Interviewer: The target is a SnoaL-like domain-containing protein from Actinomycetes: MNEPSTIVERQLDAYNTHNLEAFVNTYAPDVRIDRRDGSQITGREALRDAYADQFAKGRCRAEITARMTEGDWVIDHEMAHGLADEPIRVLVAYRVRTGLIDRVHFFG

The starting nanobody, numbered sequentially along its chain, is: QLQLVESGGGLVQAGGSMRLSCAASGTIDNFEVGWHRQAPGKQRELVAKISGGRTDYDDSVKGRFTISRDNTKNTVYLQMNSLKVEDTAVYYCAATLKPGPGLRYWGQGTQVTVSS

Structure prediction before any mutation:
């Protein structure tokens, strides 16, 4: 019995170790990611392309400061390091279906 | 908060050239940076963008405009050649932290006026 947070933790670990393929594989093939600027990432190929440079630089790290769960959803408050001069506060929701992340929403 | 300041705008004759600069108050190497423009009575439109060394241009400016970035100076440039009257607009710089949350910052804009 896998809690929705299990795959989100695996996604975080892949992010923090800059393992692009492990990261992409935690997402559903048809994942949809809604970003704060109104843009979307759809599917694993677009996701891989979007994160490739960030992972190649090897500086990104996310730290979870608070987590809530409800049904298929995990909502994390994060501190994102290594992307800008100062850490960025991120509020993000993940929906988990069939053991994979198929929806992401960045708030703000 | 990241601040963006555009400069280099002004009056130029059709067929002329102009270089815009967008100076950021901090590191932008993880940002997608784009130039947008808004002509009177029109919606703001993307003109050119640069991310990770990749560039993309609106069809209306391909071959005439070149976007470039100097990460050591946290500055993005738009070289505009063969300017046309229809290029007249306020030009805005935008920086977006793309792979994650999509956090976007805007400059206040610089006027470009192309006279015939």
């Amino acid at each position: 019995m896998n809690e929705p947070s299990t795959i989100v933790e695996r996604q975080l670990d892949a992010y923090n170790t800059h393992n692009l393929e492990a990261f992409v594989n935690t997402y559903a093939p048809d994942v949809r990611i809604d970003r704060r600027d109104g843009s979307q990432i759809t599917g694993r190929e677009a996701l891989r392309d979007a994160y490739a440079d960030q992972f190649a630089k090897g500086r990104c790290r996310a730290e979870i400061t608070a987590r809530m769960t409800e049904g298929d959803w995990v909502i994390d408050h994060e501190m994102a390091h290594g992307l800008a001069d100062e850490p960025i506060r991120v509020l993000v929701a993940y929906r988990v279906r069939t053991g994979l992340i198929d929806r992401v929403h960045f708030f703000g | 908060q990241l601040q963006l300041v555009e400069s280099g705008g002004g009056l130029v004759q059709a067929g002329g050239s102009m270089r815009l600069s967008c100076a950021a108050s901090g590191t932008i190497d993880n940002f997608e940076v784009g130039w947008h423009r808004q002509a009177p009575g029109k919606q703001r439109e993307l003109v050119a963008k640069i991310s990770g060394g990749r560039t993309d241009y609106d069809d209306s400016v391909k071959g005439r405009f070149t976007i470039s970035r100097d990460n050591t100076k946290n500055t993005v440039y738009l070289q505009m050649n063969s300017l046309k009257v229809e290029d007249t607009a306020v030009y805005y710089c935008a920086a977006t932290l793309k792979p994650g949350p999509g956090l976007r910052y805007w400059g206040q804009g610089t006027q470009v006026t192309v006279s015939s």

All structures and changes in binding here are computed, and none is confirmed by measurement.

What does G102W, in the binder's CDR3, do?

Designer: Predicted affinity falls. The glycine's backbone hydrogen-bonds to the backbone of target D37, whereas the tryptophan variant cannot be placed reliably. Such a close approach of the two chains probably leaves little room for a bulky ring. The starting design remains the current lead.

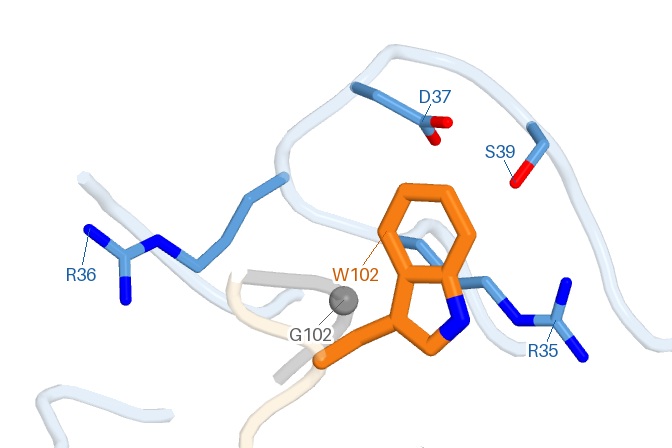
G102W is shown with target R35, R36, D37 and S39, with the old side chain gray, the new one orange and target residues blue. Only one of the repeated predictions is pictured each time, with dashes for its possible hydrogen bonds; some don't hold up in repeat predictions, and the text doesn't count them.

Interviewer: What about reversing a charge in the same loop, with R104E?

Designer: Predicted affinity is about the same. The arginine forms a salt bridge with target D37, while the glutamate makes no lasting contact. That bridge seems to contribute little, perhaps because water competes for the charges. The current lead keeps R104.

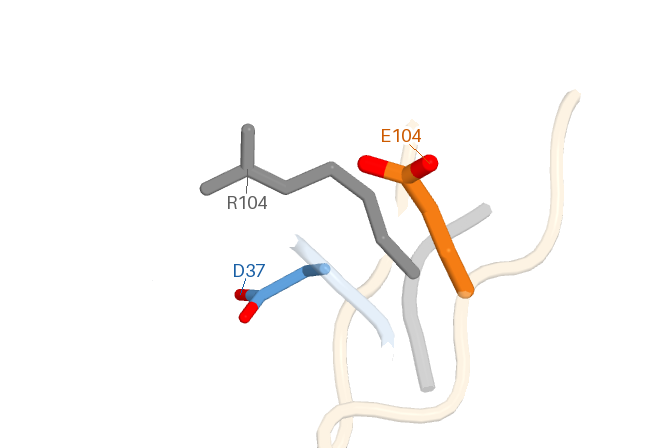
R104E is shown beside target D37.

Interviewer: How does G26S fare, over in CDR1?

Designer: It is disfavored by the calculation and dropped. The glycine only grazes target D85, and with serine the binding arrangement becomes uncertain. So faint a contact doesn't explain the result, though the loop may rely on glycine's backbone freedom.

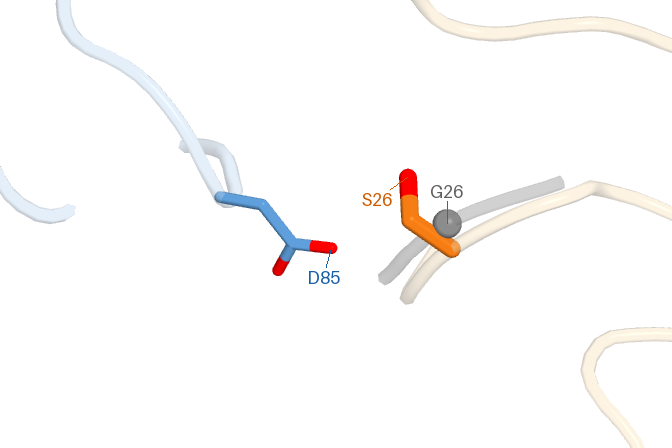
G26S appears next to target D85.

Interviewer: Back in CDR3, what happens with P101E?

Designer: The modelled interface deteriorates, so the proline stays. It rests against target R36 and F106 and shares a backbone hydrogen bond with R36. The glutamate variant has no dependable placement, which suggests that a negative charge is poorly suited to this site.

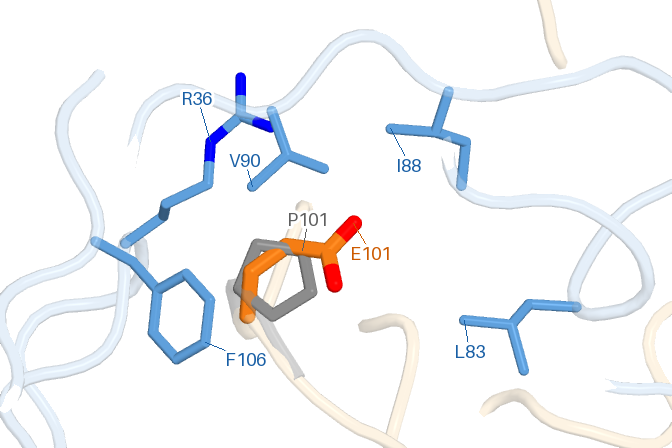
P101E is shown among target R36, L83, I88, V90 and F106.

Interviewer: This step pairs K98R with P99G, both in CDR3. What is the result?

Designer: Predicted affinity rises, and the pair enters the current lead. The lysine has a salt bridge to target D37 and a hydrogen bond to S39, but lies near the positive R35. The arginine instead lies against target D53, forms a salt bridge with it and has a backbone hydrogen bond to Q54, although it too has a positive neighbor, K57.

At binder position 99, proline's packing against target A50, Y51 and Q54 gives way to glycine's light touch. Meanwhile, binder L97 and G100 gain backbone hydrogen bonds to target R35 and Y51 respectively, binder L103 meets target I88, and binder T27 loses a hydrogen bond to target D85. A more flexible loop may be settling into a better fit, but neither mutation can take the credit alone.

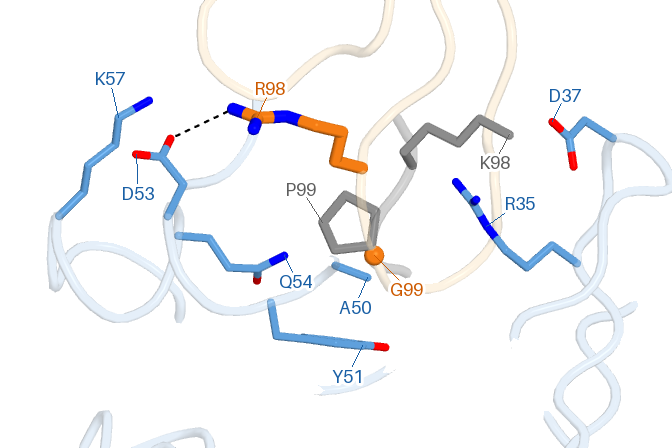
K98R and P99G are shown with target R35, D37, A50, Y51, D53, Q54 and K57.

Interviewer: What about F31Y in CDR1 together with L103I in CDR3?

Designer: The calculation has no clear preference, so neither is kept. The phenylalanine sits against target A84, while the tyrosine only brushes L83 and A84. The isoleucine retains leucine's contact with target I88 and adds R36, and binder T27 recovers its hydrogen bond to target D85. Small gains and losses may cancel.

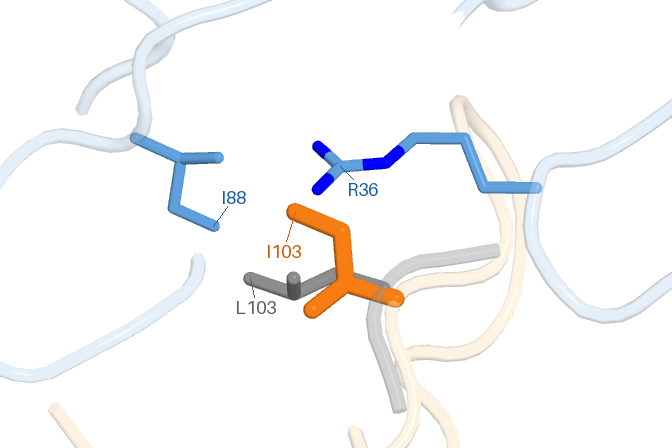
L103I appears with target R36 and I88.

Interviewer: What does a lysine do in CDR3, with P101K?

Designer: The modelled interface improves, and K101 joins the current lead. The lysine preserves proline's backbone hydrogen bond with target R36 and its contact with F106, adding a salt bridge to E78 and packing against A80 and V90. Its long carbon chain seems to suit these nonpolar residues while carrying a positive tip to the acid. That acid could also explain why glutamate fares poorly here.

Elsewhere, binder G99 gains a backbone hydrogen bond to target R35, and binder L103 reaches target R36. Binder R98 gives up its packing against target D53 and its backbone bond to Q54.

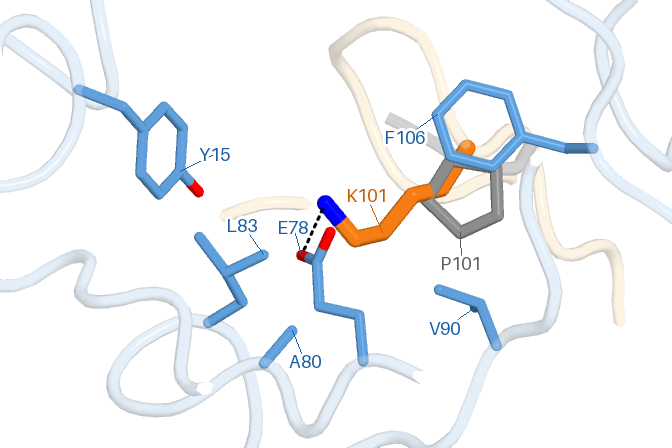
P101K is shown among target Y15, E78, A80, L83, V90 and F106.

Interviewer: How do L97Y and G99Q work together in CDR3?

Designer: Predicted affinity falls sharply, and both are discarded. In the current lead, both positions make backbone hydrogen bonds to target R35. The leucine also leans on target L83, and the glycine bonds to the backbone of target A50. No credible complex emerges with the larger side chains. Crowding is plausible, though either mutation could be responsible.

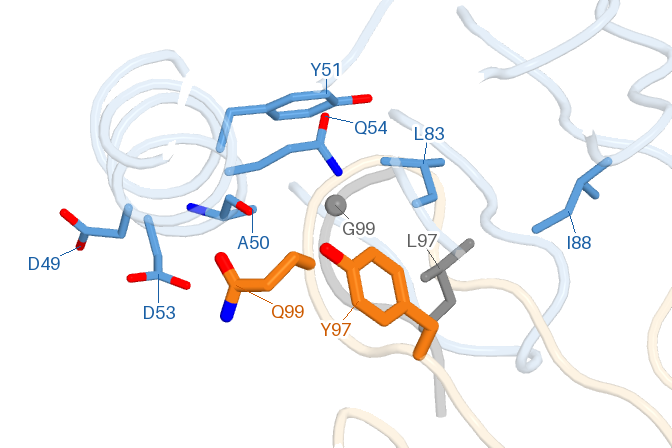
L97Y and G99Q appear with target D49, A50, Y51, D53, Q54, L83 and I88.

Interviewer: And G100Q, in the middle of that loop?

Designer: The calculation disfavors it, so the glycine stays. Glutamine retains the backbone hydrogen bond to target Y51, adds hydrogen bonds to the target's Y27 and Y51, and nestles against I33, Y51 and F106. These richer contacts don't explain the outcome. Burying a polar amide or restricting the backbone may cost more than they return.

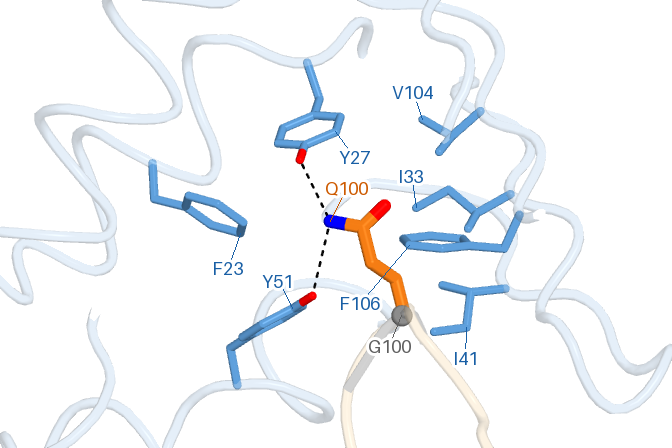
G100Q is shown among target F23, Y27, I33, I41, Y51, V104 and F106.

Interviewer: What about a hydrophobic residue next door, G99L?

Designer: The modelled interface deteriorates badly, and the mutation is set aside. Glycine's backbone bonds to target R35 and A50, but the leucine variant finds no convincing fit. Its side chain may keep the loop from coming close enough to make those bonds.

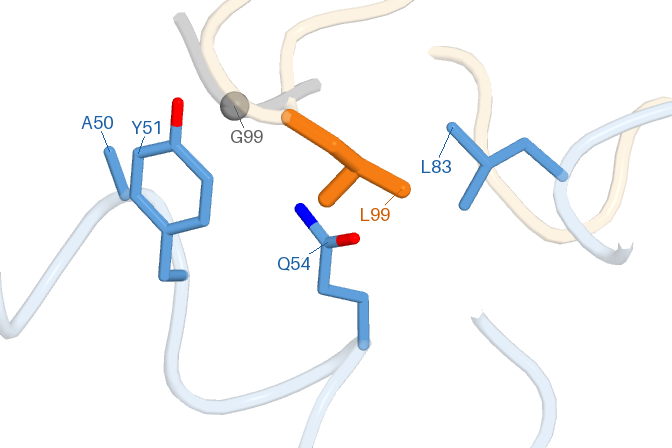
G99L appears beside target A50, Y51, Q54 and L83.

Interviewer: What comes of combining G100Q and G102Q in CDR3?

Designer: The pair is strongly disfavored by the calculation, and the current lead stands. The glycines make backbone hydrogen bonds to target Y51 and D37 respectively, and with both replaced, the binder's position is unresolved. Since G100Q alone does less harm, G102Q probably adds to the damage, in line with the tryptophan result at 102.

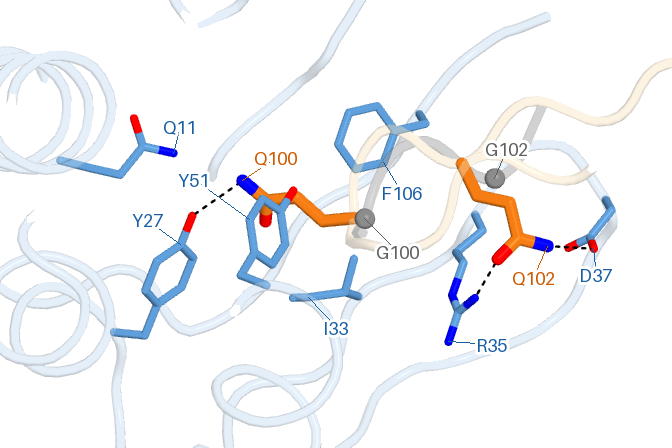
G100Q and G102Q are shown with target Q11, Y27, I33, R35, D37, Y51 and F106.

Interviewer: This step makes D56Y in CDR2 and restores a CDR3 proline with K101P. What happens?

Designer: Predicted affinity falls, and neither is carried forward. Binder position 56 has no stable contact with either side chain. The proline keeps the backbone bond to target R36 and rests against R36 and F106, but lacks lysine's contacts with E78, A80 and V90. Binder T27 and R98 gain backbone hydrogen bonds to target D85 and Q54, while binder L103 loses target R36. Removing the lysine is the likelier cause, though D56Y isn't tested alone.

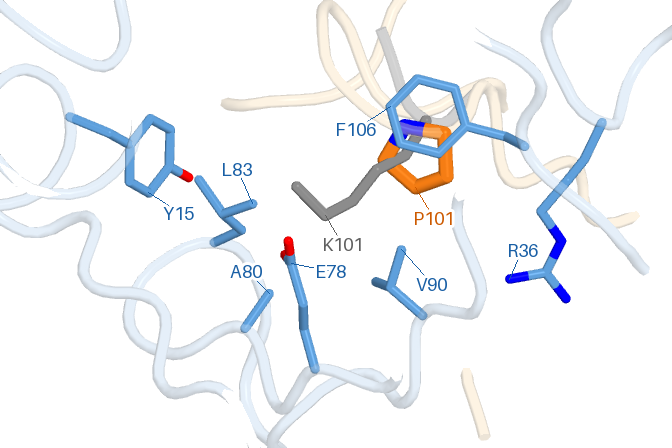
K101P appears among target Y15, R36, E78, A80, L83, V90 and F106.

Interviewer: What does F31S do in CDR1?

Designer: Predicted affinity falls steeply, so F31 is retained. In the current lead the ring only skims target L83 and A84. Serine makes no persistent contact, and binder L103 slips away from target R36. These changes hardly account for so large an effect. The ring may support the binder's own loops, which would fit tyrosine being tolerated alongside L103I.

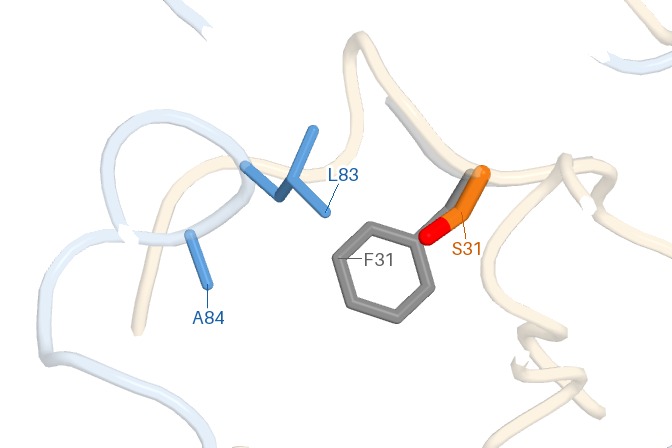
F31S is shown beside target L83 and A84.

Interviewer: And shortening a CDR3 side chain with L103V?

Designer: It is favored by the calculation and becomes part of the current lead. Leucine and valine both lie against target R36 and I88, so the contacts leave the gain unexplained. The smaller, less flexible valine may simply fit the same spot at a lower cost.

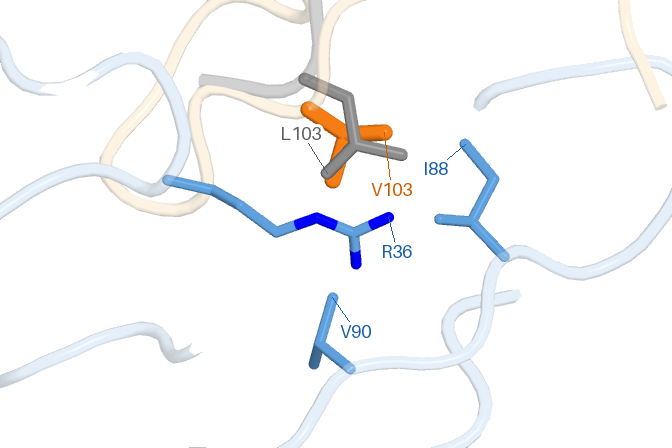
L103V appears with target R36, I88 and V90.

Interviewer: How does valine fare earlier in the loop, as G99V?

Designer: The calculation strongly disfavors it, and G99 stays. In place of glycine's backbone bonds to target R35 and A50, there is no trustworthy bound structure. Valine branches right beside the backbone, which could crowd the target or restrict the turn of the loop.

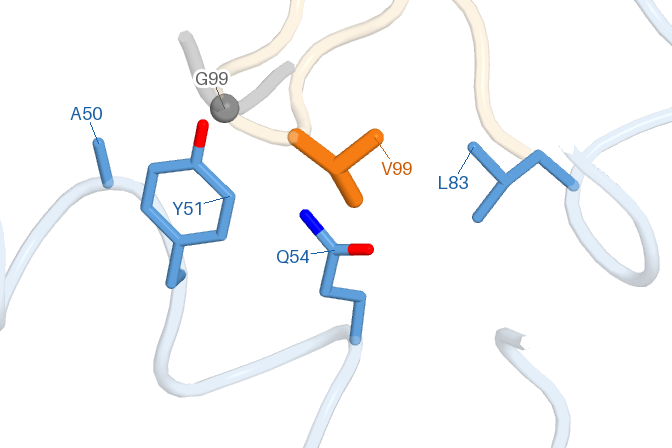
G99V is shown beside target A50, Y51, Q54 and L83.

Interviewer: What about a charged residue there, G99E?

Designer: Predicted affinity falls a long way, leaving the current lead unchanged. The same backbone bonds to target R35 and A50 are at stake, and the glutamate variant is too uncertain for its contacts to be read. With leucine, valine and glutamate behaving alike, size or backbone shape seems to matter more than polarity.

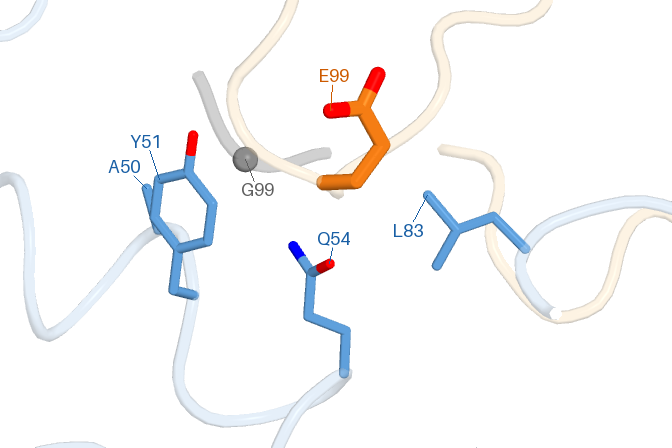
G99E appears with target A50, Y51, Q54 and L83.

Interviewer: What follows from T27L in CDR1 with G100V in CDR3?

Designer: The modelled interface deteriorates severely, and both are dropped. The threonine rests on target A84 and the glycine has its backbone bond to target Y51, while the double mutant has no well-defined position. Valine at 100 is a reasonable suspect, given the glutamine result there, but this step doesn't separate the two.

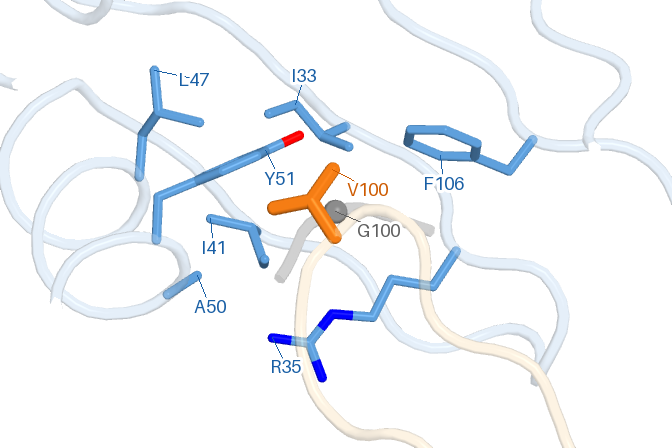
G100V is shown among target I33, R35, I41, L47, A50, Y51 and F106.

Interviewer: And T96N with V103I, on either side of CDR3?

Designer: That pair is disfavored by the calculation and isn't kept. Asparagine replaces threonine's packing against target D37 with a hydrogen bond. Isoleucine maintains valine's contact with target R36 but loses I88. The lost nonpolar contact may outweigh the new bond, though the individual effects are unknown.

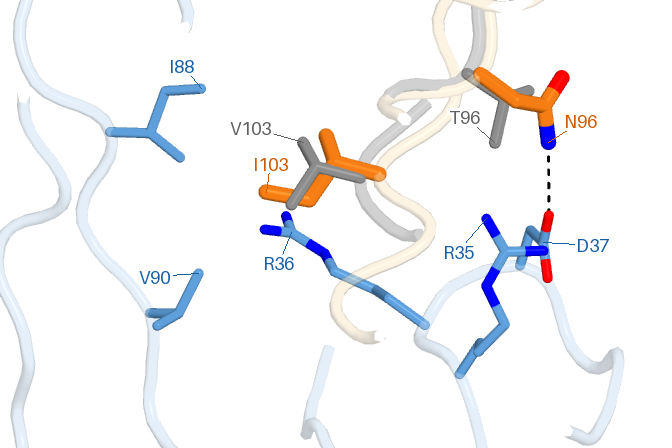
T96N and V103I appear with target R35, R36, D37, I88 and V90.

Interviewer: Which design comes out best overall?

Designer: The one carrying K98R, P99G, P101K and L103V. Its predicted affinity is far above that of the start, with moderate confidence in the modelled interface. Its sequence is: QLQLVESGGGLVQAGGSMRLSCAASGTIDNFEVGWHRQAPGKQRELVAKISGGRTDYDDSVKGRFTISRDNTKNTVYLQMNSLKVEDTAVYYCAATLRGGKGVRYWGQGTQVTVSS

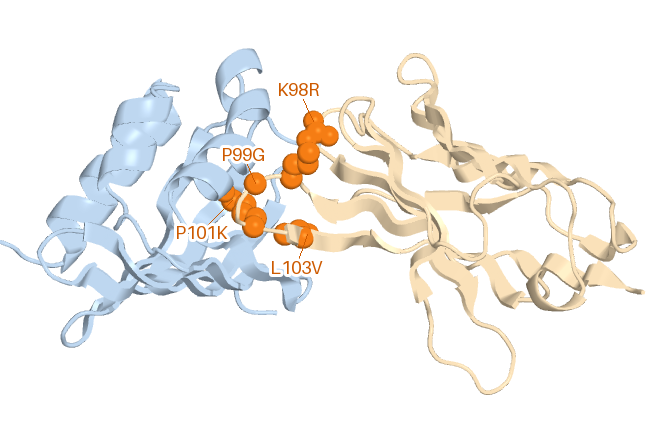
The whole final complex is shown with the target pale blue, the binder pale orange and the side chains that differ from the start as orange spheres.

Interviewer: So what does this target want from a binder?

Designer: The predictions favor a CDR3 that comes close enough for backbone hydrogen bonds with target R35, R36, D37, A50 and Y51. They prefer glycine at binder positions 99, 100 and 102, with lysine at 101 reaching target E78 while lying against A80, V90 and F106.

Around that core, they favor a compact valine at binder 103, against target R36 and I88. Binder L97 covers target L83 and I88, binder R98 pairs with target D53, and binder T96 rests on target D37, though none of the three is tested alone. The salt bridge from binder R104 appears dispensable, at least in the starting design. In CDR1, the predictions support glycine at 26 and an aromatic ring at 31, while the unvaried D29 and N30 hydrogen-bond to target K57.

They argue against enlarging the CDR3 glycines, putting an acid at 101 or trading the ring at 31 for a small polar group. As G100Q shows, extra contacts alone need not raise predicted affinity.